Design review of a minibinder against a B-like cyclin

The target was a B-like cyclin from Pentapetalae.

Target sequence: MDDDLSSSLLCHENETCLKEGGEELEYQFAGSQHDCGVSEDERVGILIEREIVLGFKRDESMVFGDWVKRARVEAINWILKTRATLGFRFETAYLSVTYFDRFLSRRSIDSEKSWAIRLLSIACLSLAAKMEECNVPGLSEFKLDDYSFEGKVIQKMELLVLSTLEWEMGIITPFDFLSYFITKFCKESPPSPIFYKTMQLIFTTMKEVNLMDHKPSVIAVAATLVAMDQQLTRDAVELKMSSIPQHRLLESKDVFEYYNLIQRLYEENTKSDTHTPIEMTESSRVTSSAAMTKRRRLTFSDDEGSSHGKGPPG

Starting binder sequence: NFFEDAKKFFKEKYGDDRQELYELLDKLEEYKDNPEKKKIAKEFSYVFLDFLKENGYEFLKDDFLNAIK

In silico complex, binder last:
């Protein structure tokens, strides 16, 4: 009795059981059987057709000053570390950053206040977890460093994010395509290393804000191809693209152009002995070191970024 | 209607300073019966539950859960 229905129920349990150690995520490679009764080819085709409406729009307007760009990288690093601590999926982290970026493209943060960036990061991660995780922690579980935001303050920021994003929270991301393209381009057993490499490339690319101006499907395909082979020619990319049913929906020129961008980024990280961005985001140690030596409190006395203000009762 | 009663109650308490809260209640009411938006309503019901918990309104929890079904 190992039907697709049983696999559907187990899928939620598998997602719950996948901690940071499960980043290799065999569950994601082998366990896509419960995709709502449509073929994966058809599902991905529908997603690609809808990408502009659901996942891609409005990211083109991300023009950030230098301070915001640096603060964004720190927010991504914090989100990735907190994801691992709380046992969230990488999809949740990516969605969090997507909410973060869209918020900042529509509202300015009033000054160079690090606490406002952290409060926004917490709210975006909490909202993404509500969308994507089977077990959503309470707001108190997000207090993982020396910042001490009250739950009321976090909750008010969540509402502001929802309002600012006009409740358009179901966003298509490259992670909606990863298992599919890895399966299509890998002819041997799905390797956890290739999925992990592809995820690392996607998050490294994400830290470069000007590389986010592409369709999620193009990002996923190009990152997968770079993870598999860093020496593909234009003709080789076109040949691989012709082997998938959606090749008419994906422009091979866009895929090859993005492949080259990611491939150069991959070479820079490999040659500089920085290895991978996730491993190099050992800035989680910076967070723990800085947090342990700093007893700074972002309390209501310093707080203007939240609506907590005047100590209303509880 | 729970959503109308809740908005009245919170508007008496907070006035115009919590427009995003009133928008949350409106969106949850609108989306719960929309087949394309029902998932969003279910998942972000937790935002309202967090509000109730953080602000001492847990006594409304069961009525809300019944209304969002």
């Amino acid at each position: 009795m190992d039907d697709d229905l049983s696999s559907s129920l187990l899928c939620h349990e598998n997602e719950t059981c996948l901690k940071e150690g499960g980043e290799e995520l065999e569950y994601q490679f082998a366990g896509s059987q419960h995709d709502c009764g449509v073929s994966e080819d058809e599902r991905v085709g529908i997603l690609i057709e809808r990408e502009i409406v659901l996942g891609f729009k409005r990211d083109e307007s991300m023009v950030f000053g230098d301070w915001v760009k640096r603060a964004r990288v720190e927010a991504i690093n914090w989100i990735l570390k907190t994801r691992a601590t709380l046992g969230f999926r990488f999809e949740t982290a990516y969605l969090s950053v997507t909410y973060f970026d869209r918020f900042l493209s529509r509202r300015s943060i009033d000054s160079e206040k690090s606490w406002a960036i952290r409060l926004l990061s917490i709210a975006c991660l909490s909202l993404a977890a509500k969308m994507e995780e089977c077990n959503v922690p309470g707001l108190s579980e997000f207090k993982l460093d020396d910042y001490s935001f009250e739950g009321k303050v976090i909750q008010k920021m969540e509402l502001l994010v929802l309002s600012t994003l006009e409740w358009e929270m179901g966003i298509i991301t490259p992670f909606d395509f990863l298992s599919y393209f890895i399966t299509k381009f890998c002819k041997e057993s799905p390797p956890s290393p290739i999925f992990y490499k592809t995820m690392q490339l996607i998050f490294t690319t994400m830290k470069e804000v000007n590389l986010m101006d592409h369709k999620p499907s193009v990002i996923a395909v190009a990152a997968t191809l770079v993870a598999m082979d860093q020496q593909l020619t234009r003709d080789a990319v076109e040949l691989k693209m012709s082997s998938i049913p959606q090749h008419r929906l994906l422009e091979s020129k866009d895929v090859f152009e993005y492949y080259n961008l990611i491939q150069r980024l991959y070479e820079e990280n490999t040659k500089s002995d920085t290895h991978t961005p996730i491993e190099m985001t050992e800035s989680s140690r910076v967070t723990s070191s800085a947090a342990m030596t700093k007893r700074r409190r972002l309390t209501f006395s310093d707080d203007e970024g939240s609506s907590h203000g005047k100590g209303p009762p509880g | 209607n729970f959503f109308e009663d809740a908005k009245k109650f919170f508007k008496e308490k907070y006035g115009d300073d919590r427009q995003e809260l009133y928008e949350l209640l409106d969106k949850l009411e609108e989306y719960k019966d929309n087949p394309e938006k029902k998932k969003i309503a279910k998942e972000f019901s937790y935002v309202f539950l967090d509000f109730l918990k953080e602000n001492g309104y847990e006594f409304l929890k069961d009525d809300f859960l019944n209304a969002i079904k």

All structures and outcomes here were predicted by a model, not measured in an experiment.

1. The first candidate, E20K, was far inferior by the score to the starting design, which remained the baseline. Binder Glu20, in helix 2, had rested against target Leu159, and with lysine there the binder could not be placed reliably. Reversing the charge may have added repulsion near target Lys156, which already lay close to binder Arg18.

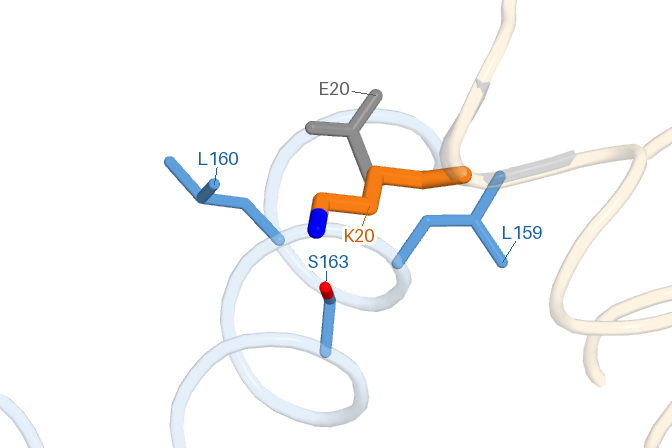
E20K overlaid on the earlier pose, with the old side chain in gray, the new one in orange, and target Leu159, Leu160 and Ser163 in blue. Each close-up shows one of several predicted models, with close polar atoms joined by dashes; the text counts only contacts that most of the models share.

2. With E23R/F51H, the binder was predicted to bind far more weakly, and both changes were dropped. Binder Glu23 in helix 2 had hydrogen-bonded to target Ser163, while binder Phe51 in helix 3 had lain against target Gln155. Neither replacement held a consistent contact, and the binder sat differently. Losing the hydrogen bond, the nonpolar ring or both could have been responsible.

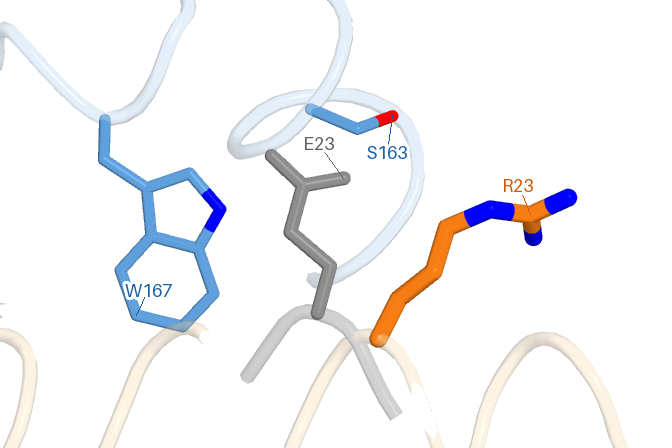
E23R beside target Ser163 and Trp167.

3. The change L21I, in helix 2, proved far inferior by the score and was not kept. Binder Leu21 had only grazed target Leu159, whereas isoleucine packed against it in a shifted pose. That closer contact did not explain the loss, though isoleucine branches near the backbone and may have fitted the helix less well.

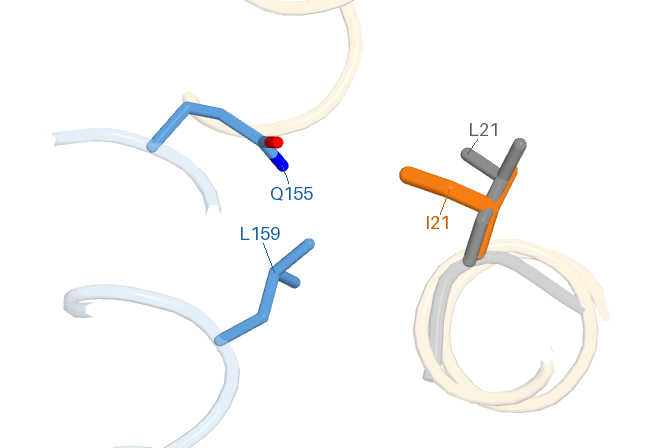
L21I near target Gln155 and Leu159, with the old binder overlaid on the new pose.

4. Tighter binding was predicted for K39R, which became the baseline. In helix 3, binder Arg39 kept the hydrogen bond that lysine had made to the backbone of target Met131 and added a salt bridge to target Glu132. Arginine's broad charged tip probably let it serve both partners. As the pose shifted, binder Ile40 reached target Met169, and binder Glu54 lost contact with target Lys152.

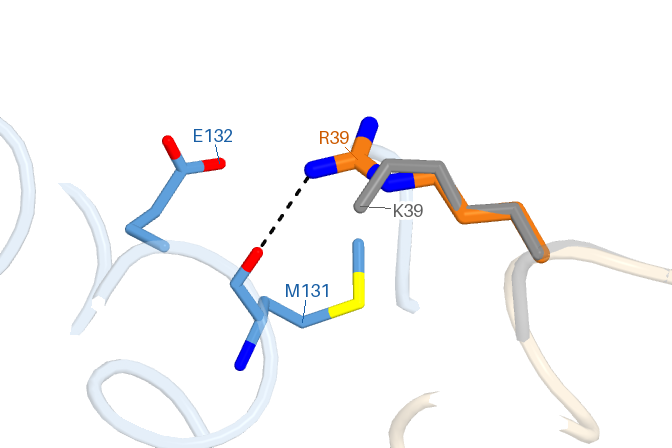
K39R beside target Met131 and Glu132, with the old binder overlaid on the new pose.

5. The L24W candidate was predicted to bind far more weakly than the baseline, so leucine stayed. Binder Leu24 in helix 2 had nestled against target Leu159 and Trp167, but the variant had no dependable placement. Both side chains are hydrophobic, which suggested that tryptophan was too bulky for the space.

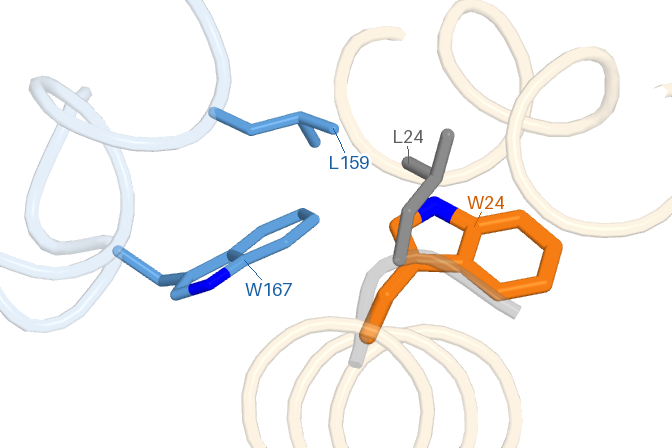
L24W beside target Leu159 and Trp167.

6. By the score, K27S/N55D was far inferior, and it was discarded. Binder Lys27 in helix 2 had lain against target Trp167, and binder Asn55 in helix 3 against target Lys152. After the changes, the binder's position was uncertain. Serine may have been too short to cover the tryptophan ring, although its effect could not be separated from that of the new aspartate.

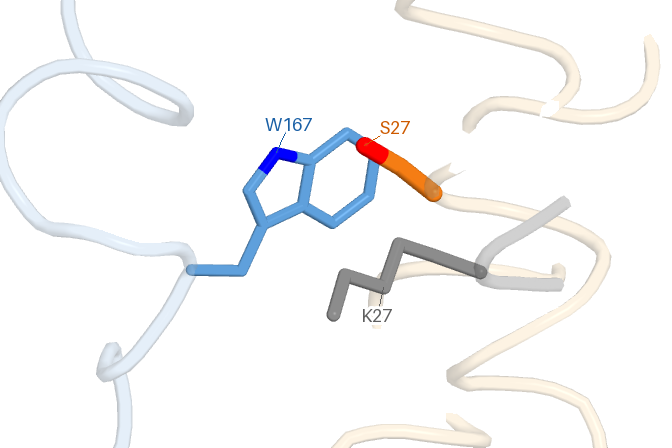
K27S beside target Trp167.

7. The pair Y46N/E54V, both in helix 3, was superior by the score and joined K39R in the baseline. Binder Tyr46 had touched target Lys130 and Val136, and asparagine kept only Lys130. Binder Glu54 had touched target Gly151, and valine extended this to Lys152 and Gln155. In the shifted pose, binder Ile40 left target Met131 and Met169, and binder Val47 left target Leu159. Valine's packing against the carbon stems of polar side chains may have outweighed these losses, but neither change was tried alone.

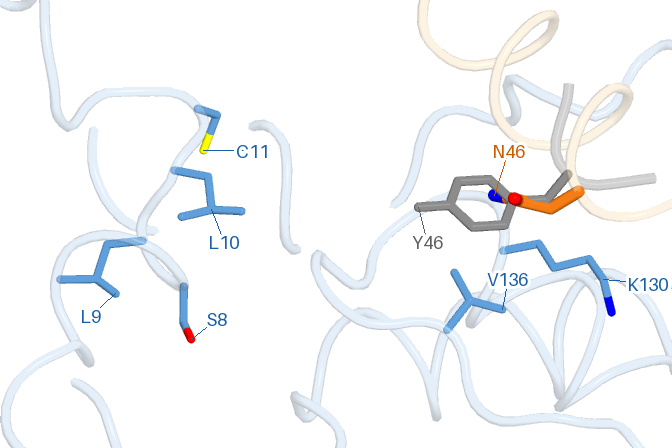
Y46N with nearby target residues, including Leu9, Lys130 and Val136.

8. Far weaker binding was predicted for D50M/G56F, and the baseline stood. Binder Asp50 in helix 3 had formed a salt bridge with target Lys130 and touched Leu139, despite the like charge of nearby target Glu158. Binder Gly56, in a loop, had made no lasting contact. The variant could not be positioned with confidence. Methionine cannot form that salt bridge, and phenylalanine may have strained a turn that needed glycine, so either change could have done the damage.

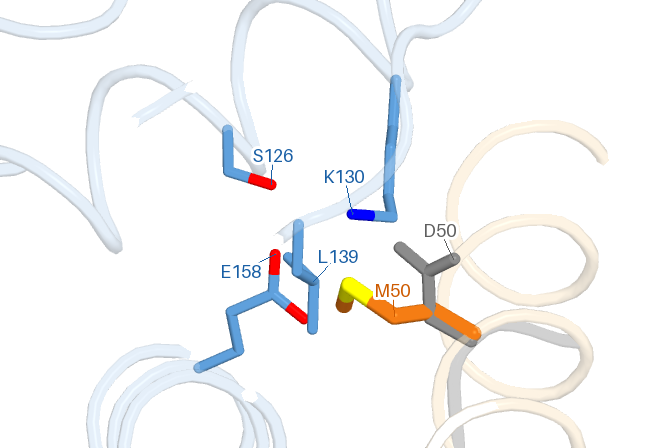
D50M overlaid on the earlier pose, near target Ser126, Lys130, Leu139 and Glu158.

9. The candidate carrying E43L/N46L in helix 3 was predicted to bind more tightly and became the baseline. Binder Leu43 met the same target residues as the glutamate had: Leu127, Lys130, Met131 and Met169. Binder Leu46, like the asparagine, lay against target Lys130. Taking a charge out of this largely nonpolar patch plausibly helped, as may leucine's preference for helices, but the gain belonged to the pair. The pose shifted, binder Ile40 regained target Met131, binder Asn55 hydrogen-bonded to target Gln155, and binder Phe44 lost target Met169.

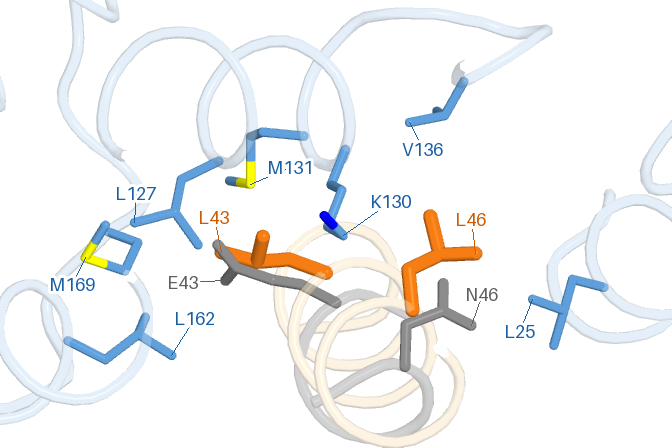
E43L/N46L with surrounding target residues, including Leu127, Lys130, Met131 and Met169.

10. K38Y left the score about level and was not carried forward. Binder Lys38 in helix 3 had no regular partner on the target, and tyrosine only brushed target Asn14. A shift in pose also brought binder Ile40 onto target Met169, without evident benefit.

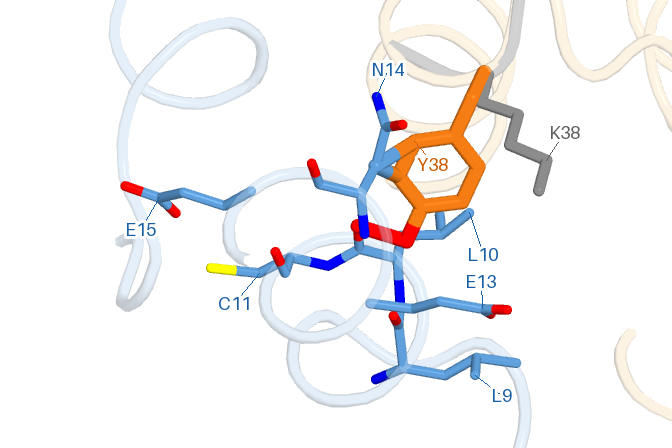
K38Y near target Glu13, Asn14 and Glu15, with the old binder overlaid on the new pose.

11. Predicted binding was essentially unchanged by K42E, so lysine was retained. Binder Lys42 in helix 3 had hydrogen-bonded to the backbone of target Glu133, whereas glutamate leaned on target Leu9 in a shifted pose. Either that hydrogen bond contributed little or the new contact offset its loss.

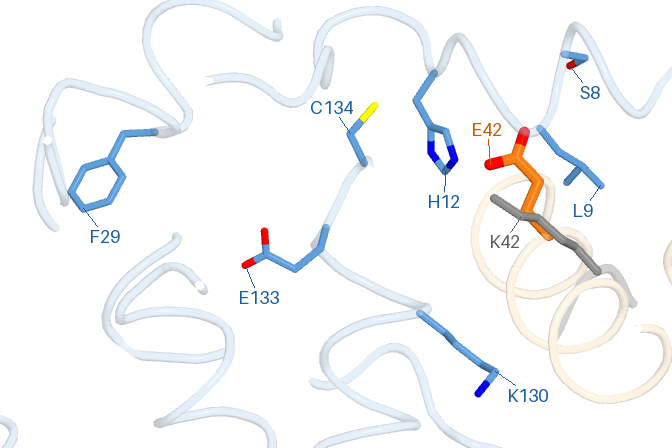
K42E with nearby target residues, including Leu9, Lys130 and Glu133.

12. The change L60P, in helix 4, was neither superior nor inferior by the score and was left out. Neither side chain engaged the target. The pose nevertheless moved, forming salt bridges from binder Glu36 to target Arg50 and from binder Lys37 to target Glu168, while binder Arg18 and Asn55 lost their hydrogen bonds to target Gln155. These gains and losses may have cancelled.

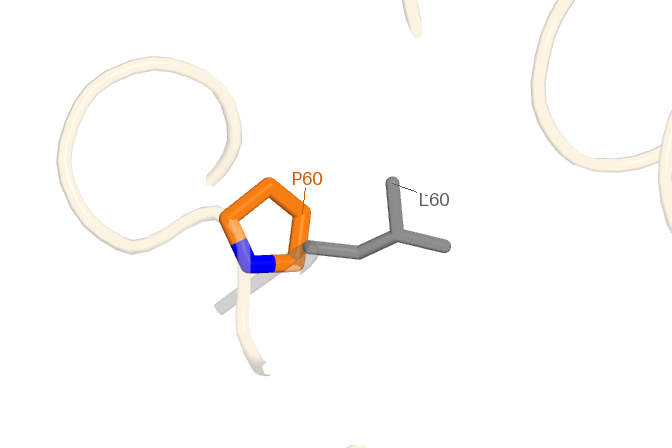
L60P with the old binder overlaid on the new pose and no target residue close enough to draw.

13. With L49F/K61E, the binder was predicted to bind about as tightly as the baseline, which stayed in place. Binder Leu49 in helix 3 had made no stable contact, and phenylalanine merely skimmed target Leu9. Binder position 61 in helix 4 held no contact with either charge. The pose shifted and the hydrogen bond from binder Asn55 to target Gln155 disappeared, at no apparent net cost.

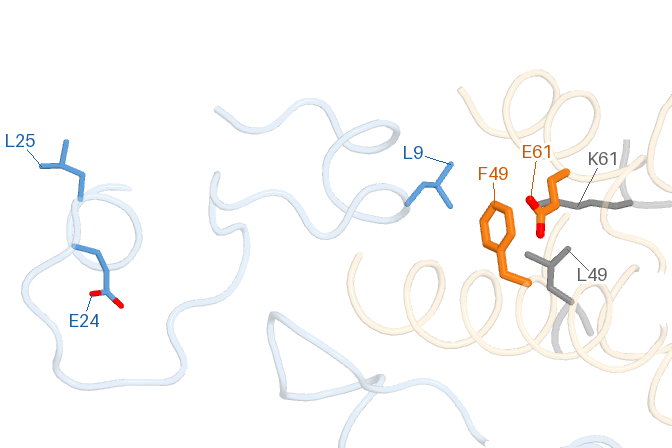
L49F/K61E with target Leu9, Glu24 and Leu25.

14. F9L/S45D roughly matched the baseline by the score and was not adopted. Binder positions 9 in helix 1 and 45 in helix 3 had no persistent target contact before or after, which probably explained the neutral result despite a shift in pose.

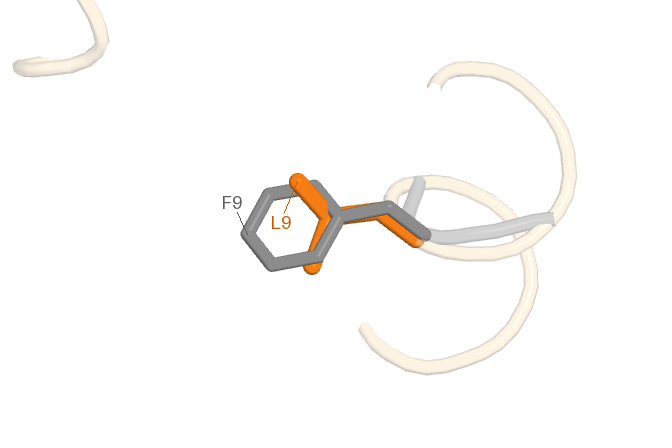
F9L with the old binder overlaid on the new pose and no target residue close enough to draw.

The best design overall was candidate 9, which differed from the start by K39R/E43L/Y46L/E54V. It was far superior to the starting design by the score, and its interface was predicted with confidence.

Final binder sequence: NFFEDAKKFFKEKYGDDRQELYELLDKLEEYKDNPEKKRIAKLFSLVFLDFLKVNGYEFLKDDFLNAIK

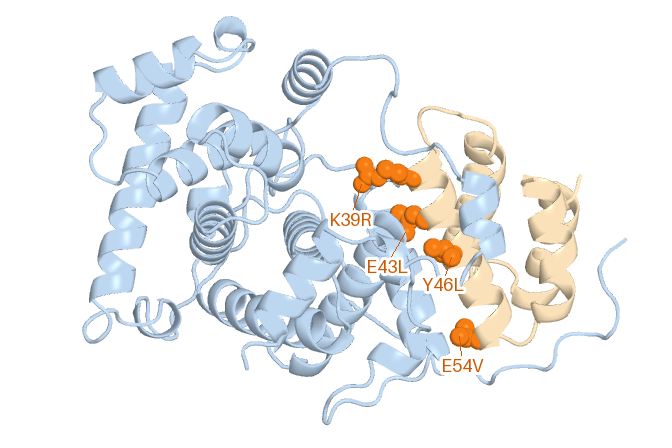
The final complex, with the target in pale blue, the binder in pale orange and the side chains changed by K39R/E43L/Y46L/E54V as orange spheres.

The predictions favored a binder whose helices 2 and 3 covered the target's nonpolar surface with well-fitted hydrophobic side chains. Binder Leu24 lay on target Leu159 and Trp167, binder Phe44 and Val47 on target Leu162, and binder Leu43 among target Leu127, Met131 and Met169. The long chain of binder Lys27 also covered target Trp167. Leucine at binder positions 43 and 46 and valine at 54 were favored, although each arrived as part of a pair.

Around that core, the predictions favored matched polar partners. The clearest was arginine at binder position 39, bridging to target Glu132, the only gain traced to a single change. Binder Asp50 kept its salt bridge with target Lys130, and binder Arg18, Phe51 and Asn55 gathered around target Gln155. The changes tried at binder positions 9, 38, 42, 45, 49, 60 and 61 made little difference.

The predictions argued against lysine at binder position 20, isoleucine at 21 and tryptophan at 24, as well as the pairs E23R/F51H, K27S/N55D and D50M/G56F. Every candidate that altered helix 2 was predicted to bind far more weakly, so the favored course was to preserve that helix and refine the target-facing side of helix 3.